The target was a Trm112 family protein from Wenzhouxiangella sp. XN201.

Target sequence: MPDPLLDILVCPVSHEPLRPLEKRRLKALNQRIDSGDVQYVDHSDVTETARDALITRDDKVIYLVFDGIPVLLPDRGIGTTQFTDPL

Starting nanobody, numbered sequentially along the chain: QVQLVESGGGSVQAGGSLRLSCAASGSDEEFLLQAWFRQAPGKGREGVAVIFFKPYYADAVKGRFTISQDNAKNTLYLQMNSLKPEDTAMYYCAAVFEISRPGNIYDPELYDYWGQGTQVTVSS

Structure prediction before any mutation:
């Protein structure tokens, strides 16, 4: 069986293209997640760091990737505007 | 200018093995998707294997082919074992930096960069 037809989506909210979040920026994000300083767009806390992430082309929203699978849900975006010191 | 160059094709008897390579040049950015496609005469181009954070395989090759990459050499590989006559095709390396439209990872229209192809011929 092929792995299921993994439908690759653009941002589920804005339809912006998605690209890999650079490793340096991901490390910075994970440090803030570990400090309890990161929220999803629905204001719930992000409690788990990720080995990979995607970001919109316009740099506004990050989506985490767990076990090779992107979590492309509208309420599981991480808004970059929450960071006063940009990533 | 991004360039992809395939190598490693050739003729082999059924049951044999080949290793394809795809050297990438002209980019300092990481590809989001890297893939091997193939096209047999009279058929459309079909996805064979894709790296998207982890490897994915088409049913026809699962368990026989292995996709991998060496980031230090900017090279994508396809190890092809237990080759069958049905694997005879022109094999293409493909890549893209971002997902700009909805689609399936095996859809050639998602990929912006393509090599010229390398022929694999498997005889009975």
């Amino acid at each position: 069986m092929p792995d299921p037809l993994l439908d690759i989506l653009v941002c589920p909210v804005s339809h912006e293209p998605l690209r890999p979040l650079e490793k340096r920026r991901l490390k910075a994000l994970n440090q803030r997640i570990d400090s309890g300083d990161v929220q999803y767009v629905d204001h719930s806390d992000v409690t788990e760091t990720a080995r990979d992430a995607l970001i919109t082309r316009d740099d506004k929203v990050i989506y985490l990737v767990f076990d090779g699978i992107p979590v492309l849900l509208p309420d599981r975006g991480i808004g970059t505007t929450q960071f006063t010191d940009p990533l | 200018q991004v360039q992809l160059v395939e190598s490693g094709g050739g003729s082999v008897q059924a049951g044999g093995s080949l290793r394809l390579s795809c050297a990438a040049s002209g980019s300092d950015e990481e590809f989001l998707l890297q893939a091997w496609f193939r096209q047999a005469p009279g058929k459309g181009r079909e996805g064979v294997a894709v790296i998207f954070f982890k490897p994915y395989y088409a049913d026809a090759v699962k368990g026989r082919f292995t996709i991998s990459q060496d980031n230090a050499k900017n090279t994508l590989y396809l190890q092809m074992n237990s080759l069958k006559p049905e694997d005879t095709a022109m094999y293409y390396c493909a890549a893209v930096f971002e997902i700009s439209r909805p689609g399936n990872i095996y859809d050639p229209e998602l990929y912006d960069y393509w090599g010229q192809g390398t022929q694999v011929t498997v005889s009975s």

Every structure and change in binding described here came from prediction, not measurement.

Round 1 tried Leu32→Ile + Phe97→His in the binder's CDR1 and CDR3 loops. Once both were made, the binder was predicted to grip the target more tightly than the starting design did. Leu32 had rested against the target's Pro20 and Leu54, and Ile32 kept both while also reaching Arg19. His97, like the phenylalanine before it, only grazed target Arg19 and Pro20. Elsewhere, the binder's Glu30 settled against target Pro20, and its Lys62 formed a salt bridge with target Asp3. Isoleucine branches closer to the backbone than leucine and may have fitted this patch better, though the round could not separate the two substitutions. The pair became the running best.

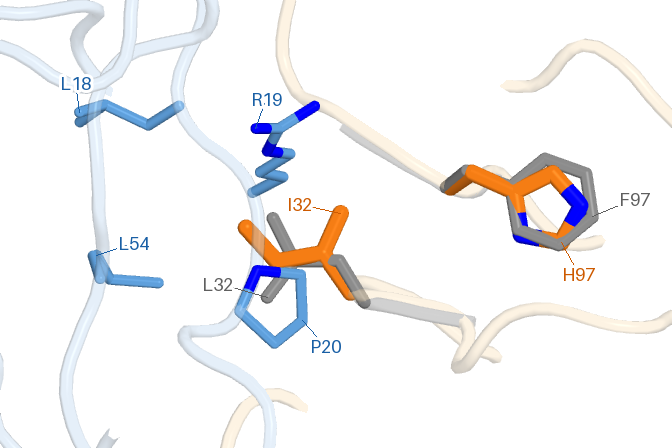
Leu32→Ile + Phe97→His, with old side chains in gray, new ones in orange, and the target's Leu18, Arg19, Pro20 and Leu54 in blue. Each close-up shows one of several predicted models, with close polar atoms joined by dashes; the discussion ignores those that don't recur across predictions.

Round 2 returned to CDR1 with Ile32→Phe. Between this variant and the running best, the better predicted binder was the running best, by a wide margin. The ring met the same target residues, Arg19, Pro20 and Leu54, but other binder positions suffered. Glu30 left target Pro20, Glu98 stopped packing against target Arg19, and Gly103 lost its backbone hydrogen bond to target Ile8. The extra bulk probably nudged the neighboring loops out of place.

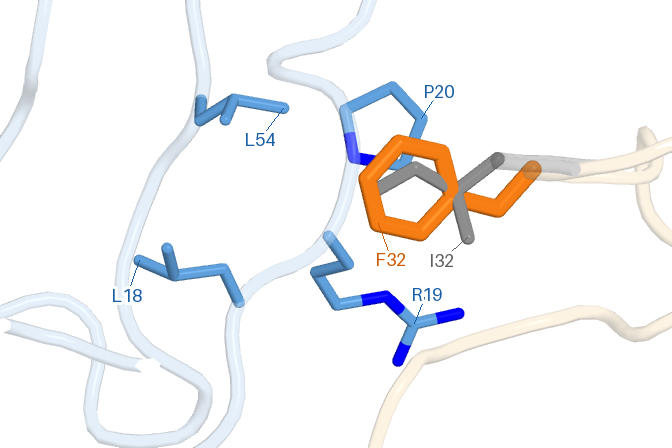
Ile32→Phe beside the target's Leu18, Arg19, Pro20 and Leu54.

Round 3 made Asp59→Tyr in CDR2, and there was reason to expect much weaker binding. Asp59 had formed a hydrogen bond with the backbone of target Met1, whereas tyrosine merely brushed target Pro2. The bond between binder Gly103 and target Ile8 disappeared again. A long aromatic side chain seemed a poor stand-in for a short polar one here, although the local contacts did not explain the loss over in CDR3.

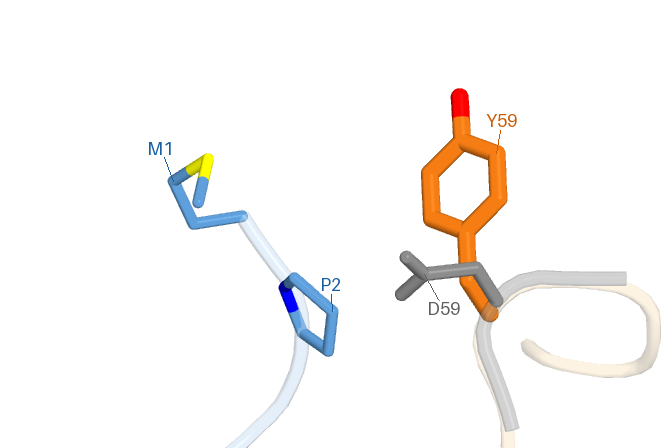
Asp59→Tyr near the target's Met1 and Pro2.

In round 4, the CDR3 substitution Ile99→Val was predicted to compromise affinity severely. Valine kept the backbone hydrogen bond to target Leu18, but lay against target Leu9 instead of Ile8. The binder also lost the Gly103 bond to target Ile8 and the Lys62 salt bridge to target Asp3. Valine is just one carbon smaller, which suggests that the loop relied on isoleucine's full reach to seat itself.

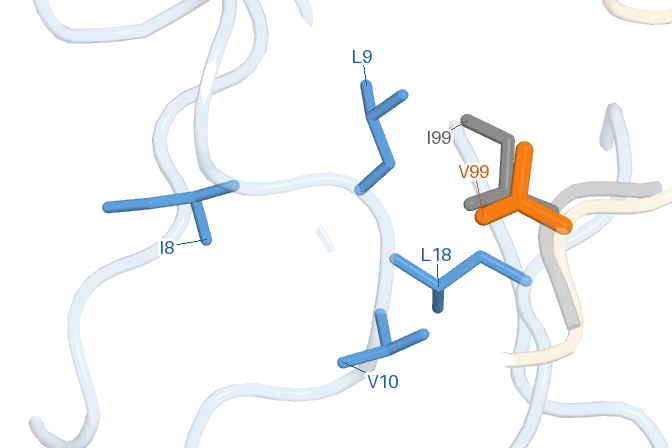
Ile99→Val with the target's Ile8, Leu9, Val10 and Leu18.

Round 5 brought Ile32→Leu + Asn104→Ser: predicted binding went down. Restoring leucine in CDR1 gave up that position's contact with target Arg19. In CDR3, Asn104 had made a hydrogen bond to target Asp7, while the shorter serine only skimmed target Leu6, Asp7 and Ile8. A new salt bridge from binder Glu98 to target Arg19 was apparently too little compensation. Either substitution could have contributed, and neither was kept.

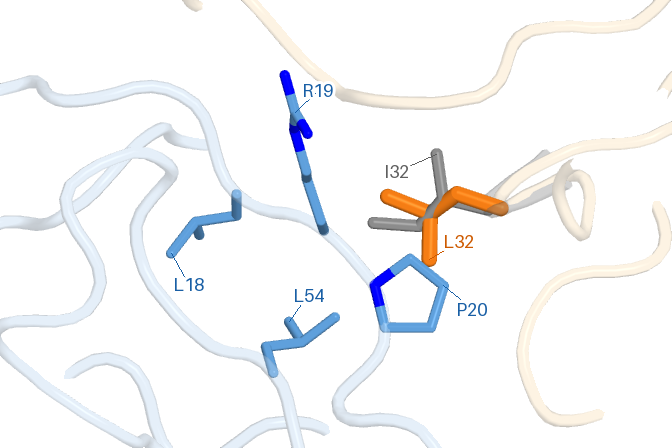
Ile32→Leu beside the target's Leu18, Arg19, Pro20 and Leu54.

Round 6 combined Ile32→Leu + Arg101→Glu. With these in place, the binder was expected to hold the target far more loosely than the running best did. No reliable bound arrangement emerged, so there were no new contacts to inspect. Arg101, in CDR3, had made only glancing contact with target Ile8 and Val10. Reversing its charge near a stretch that includes target Asp7 might have been unfavorable, but that effect could not be separated from the change at position 32.

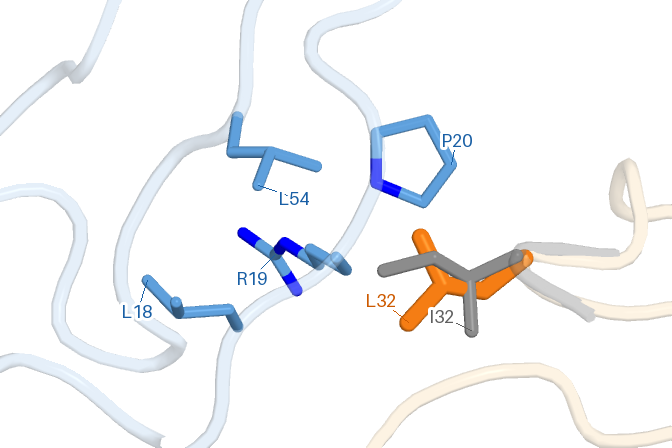
Ile32→Leu, with the variant laid onto the earlier design's pose, near target Leu18, Arg19, Pro20 and Leu54.

Round 7 tested Asn104→Ser alone. Of the two designs, the running best was the better predicted binder. The hydrogen bond to target Asp7 again gave way to faint contact, and binder Pro102 came away from target Val10. Serine can form hydrogen bonds too, but it probably lacked the reach of asparagine's amide. This substitution was thus harmful by itself and could account for the decline in round 5.

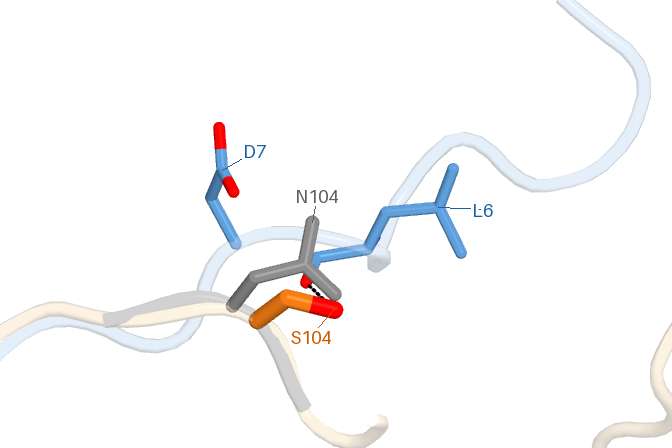
Asn104→Ser next to the target's Leu6 and Asp7.

Round 8 made Arg101→Ser, which gave reason to expect weaker binding. Both side chains sat at the very edge of contact with target Ile8 and Val10, and nothing else was gained or lost, so the contacts did not explain the result. Arginine may have helped through longer-range attraction or by influencing the loop's shape, either of which would also fit round 6. It stayed in the design.

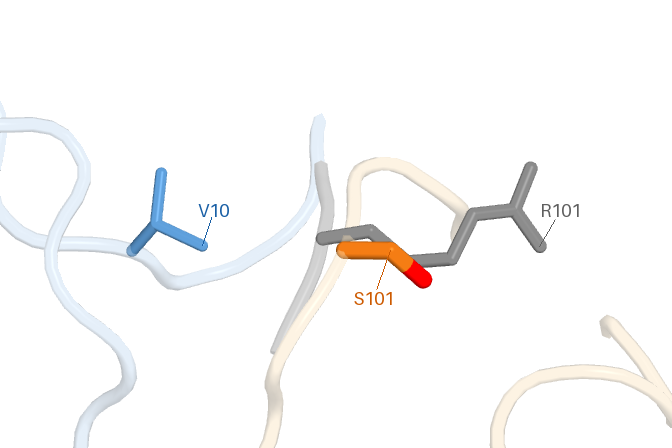
Arg101→Ser near the target's Val10.

In round 9, Phe52→His + Pro102→Met was predicted to cut affinity sharply. In the running best, Phe52 of CDR2 lay against target Ile8 and Pro70, and Pro102 of CDR3 against target Val10. The variant could not be placed on the target with confidence. Histidine would bring a more polar ring to a greasy surface, and methionine would replace a rigid loop residue with a long, flexible one. Either might have been responsible.

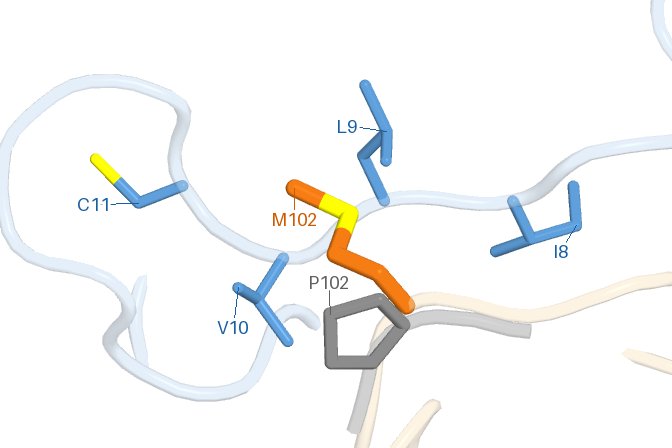
Pro102→Met, overlaid on the earlier design's pose, with target Ile8, Leu9, Val10 and Cys11.

Round 10 turned to Lys54→His in CDR2: predicted binding stayed about level. Histidine rested on target Gly68 just as lysine had, suggesting that this contact did not need lysine's length or full positive charge. The salt bridge from binder Lys62 to target Asp3 vanished at no evident cost. With nothing clearly gained, the running best kept Lys54.

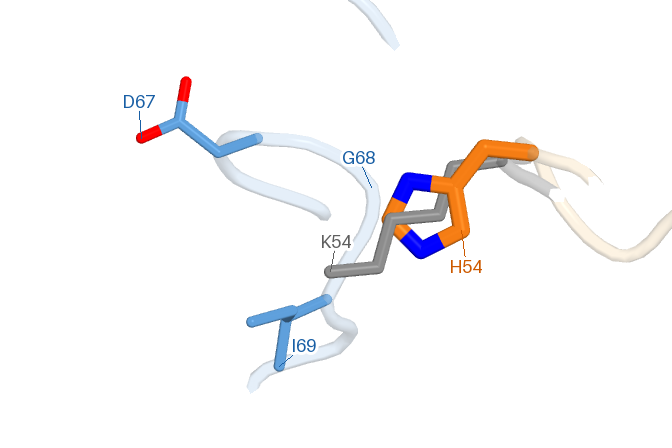
Lys54→His beside the target's Asp67, Gly68 and Ile69.

Round 11 moved next door with Phe53→Asp. Once it was made, the modelled grip was far looser than that of the running best. Phe53 had spread across the target's Asp52, Leu54, Val65 and Gly68, and the variant yielded no trustworthy complex. Aspartate would leave that largely hydrophobic patch uncovered and put a negative charge close to target Asp52, a plausible double penalty.

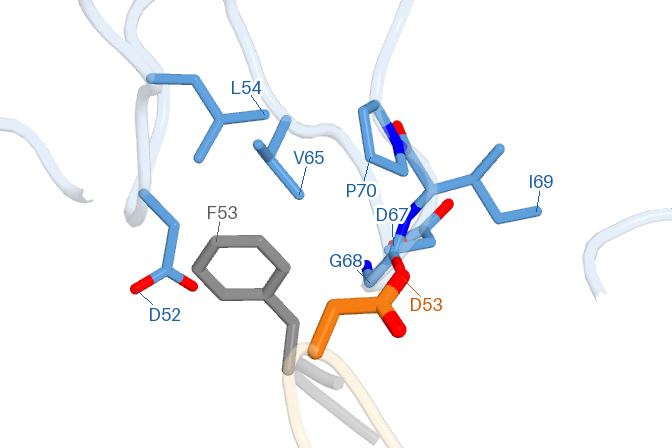
Phe53→Asp, laid onto the earlier design's pose, among target residues including Asp52, Leu54, Val65, Gly68 and Pro70.

Round 12 paired Tyr56→Pro + Tyr57→Phe, both in CDR2. Set against this variant, the running best was predicted to be much the better binder. Tyr56 had leaned on target Asp3 and Leu6, while Tyr57 scarcely reached Asp3. How the variant would sit on the target remained uncertain. Proline both removes the aromatic ring and constrains the backbone, making it a natural suspect, but neither substitution was tested alone.

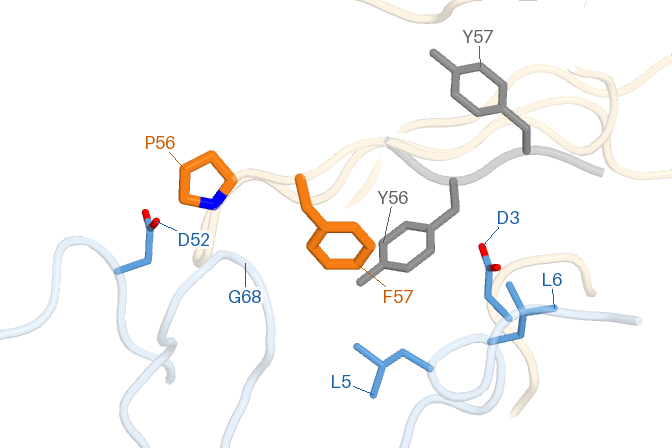
Tyr56→Pro + Tyr57→Phe, superimposed on the earlier design's pose, with target Asp3, Leu5, Leu6, Asp52 and Gly68.

Round 13 tried Glu30→Phe + Phe52→Met, in CDR1 and CDR2, and there were grounds to expect weaker binding. Phe30 kept the contact with target Pro20 and added Glu22, while Met52 met target Leu6 instead of Ile8 and Pro70. The whole binder shifted. Its Ile32 traded target Arg19 and Leu54 for Leu9, its Leu33 reached target Leu6, and its Glu98 gained a salt bridge to target Arg19 as Lys62 lost the one to target Asp3. The new contacts seemed to be worth less than those they displaced, and the pair was dropped.

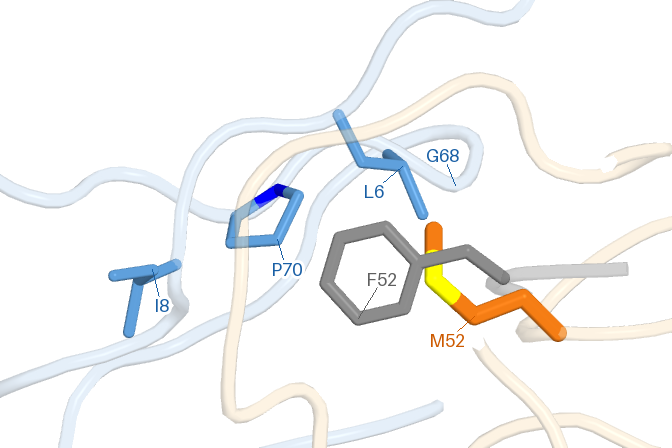
Phe52→Met with the target's Leu6, Ile8, Gly68 and Pro70.

In round 14, the CDR3 substitution Ile105→Met was predicted to boost affinity. Methionine kept the packing against target Leu6 and Ile8 and recovered a backbone hydrogen bond to Leu6, present in the starting design but absent from the running best. Binder Phe53 also extended its coverage to target Pro70, although the Lys62 salt bridge to target Asp3 was lost. An unbranched hydrophobic side chain may have let the two backbones approach more comfortably. Met105 joined Ile32 and His97 in the running best.

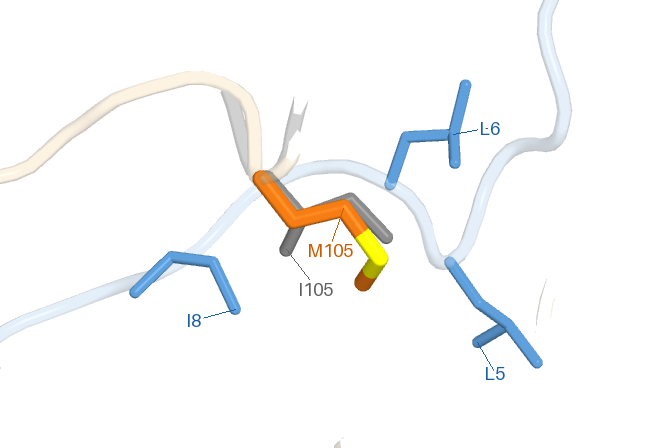
Ile105→Met beside the target's Leu5, Leu6 and Ile8.

Round 15 brought Phe52→Ile + Phe53→Tyr: predicted binding fell steeply. Together, the two CDR2 rings had covered target Ile8, Asp52, Leu54, Val65, Gly68 and Pro70, and the variant found no convincing position on the target. Isoleucine lacks a flat aromatic face, and tyrosine adds a hydroxyl that is costly to bury without a partner. Either could have spoiled the fit, and both phenylalanines stayed.

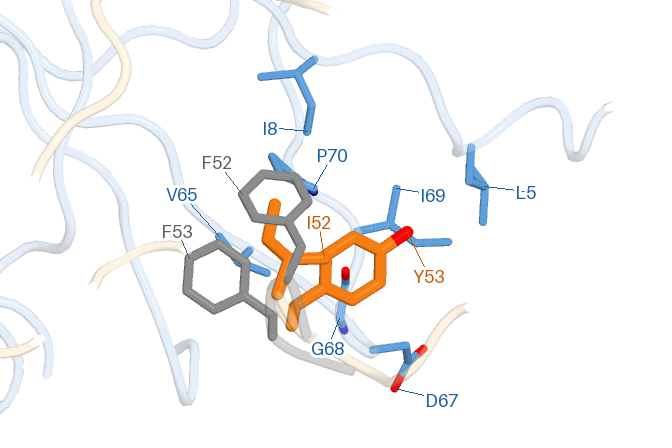
Phe52→Ile + Phe53→Tyr, laid onto the earlier design's pose, with target residues including Ile8, Val65, Gly68 and Pro70.

Round 16 made Pro102→Ser + Gly103→Ser in CDR3. With both in place, the binder was predicted to grip more tightly than the running best. Where proline had simply rested on target Val10, Ser102 formed a hydrogen bond with that residue's backbone and packed against target Leu9. Ser103 kept the backbone bond to target Ile8 and added one to Asp7. Binder Met105 also gained contact with target Asp7 but gave up its packing and hydrogen bond with Leu6, which binder Tyr106 left as well. The loop appeared to profit from closer pairing with the target's backbone. Neither serine could be credited alone, and both were carried forward.

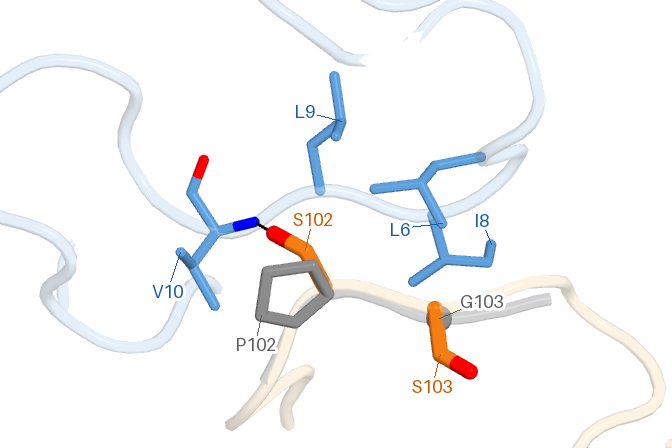
Pro102→Ser + Gly103→Ser along the target's Leu6, Ile8, Leu9 and Val10.

Round 17 tested Phe31→Met + Ser102→Gly. Of the variant and the running best, the prediction strongly favored the running best. Position 31 in CDR1 only grazed target Pro20 with either side chain. Gly102 lost serine's hold on target Leu9 and Val10, and target Asp7 slipped from both its bond with binder Ser103 and its contact with Met105. These losses point toward glycine having loosened the loop, though a contribution from Met31 could not be excluded.

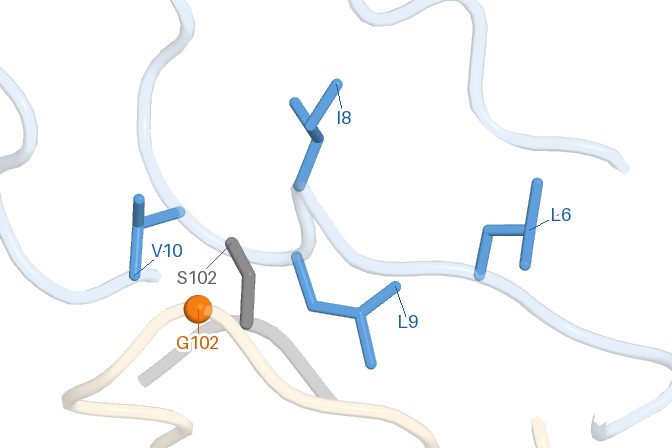
Ser102→Gly with the target's Leu6, Ile8, Leu9 and Val10.

The best design overall came from round 16 and carried Leu32→Ile + Phe97→His + Pro102→Ser + Gly103→Ser + Ile105→Met. It was predicted to bind far better than the starting nanobody, with a confidently modelled interface.

Final sequence: QVQLVESGGGSVQAGGSLRLSCAASGSDEEFILQAWFRQAPGKGREGVAVIFFKPYYADAVKGRFTISQDNAKNTLYLQMNSLKPEDTAMYYCAAVHEISRSSNMYDPELYDYWGQGTQVTVSS

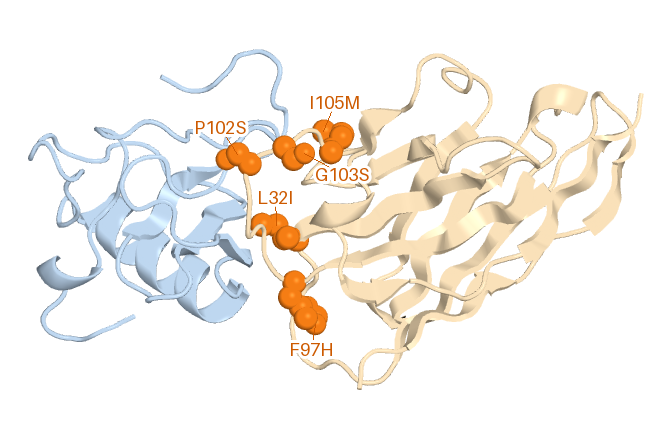
The whole final complex, with the target in pale blue, the binder in pale orange and side chains that differ from the start as orange spheres.

Against this target, the predictions favored a CDR3 that paired with the target's backbone and backed those bonds with hydrophobic packing. Serines at binder positions 102 and 103 bonded along the target's Asp7 to Val10 stretch, while Ile99 bonded to target Leu18 and joined Met105 and Leu110 around target Ile8. The binder's acidic Glu98 formed salt bridges with target Arg19 and Arg57. In CDR2, phenylalanines at 52 and 53 were favored for the surface around target Ile8, Leu54, Val65 and Pro70, and in CDR1 a medium-sized, branched side chain at 32 suited target Arg19, Pro20 and Leu54.

The predictions argued against aromatic bulk at binder positions 32 and 59, a negative charge at 53, and shortening Ile99, Arg101 or Asn104. Replacing Phe52 or Tyr56, or putting glycine or methionine at 102, also fared badly, though only paired substitutions tested these. Position 54 tolerated histidine, and the Lys62 salt bridge to target Asp3 looked dispensable. The backbone bond from binder position 103 to target Ile8 looked much more worth protecting, since every variant seen to lose it was predicted to bind far more weakly.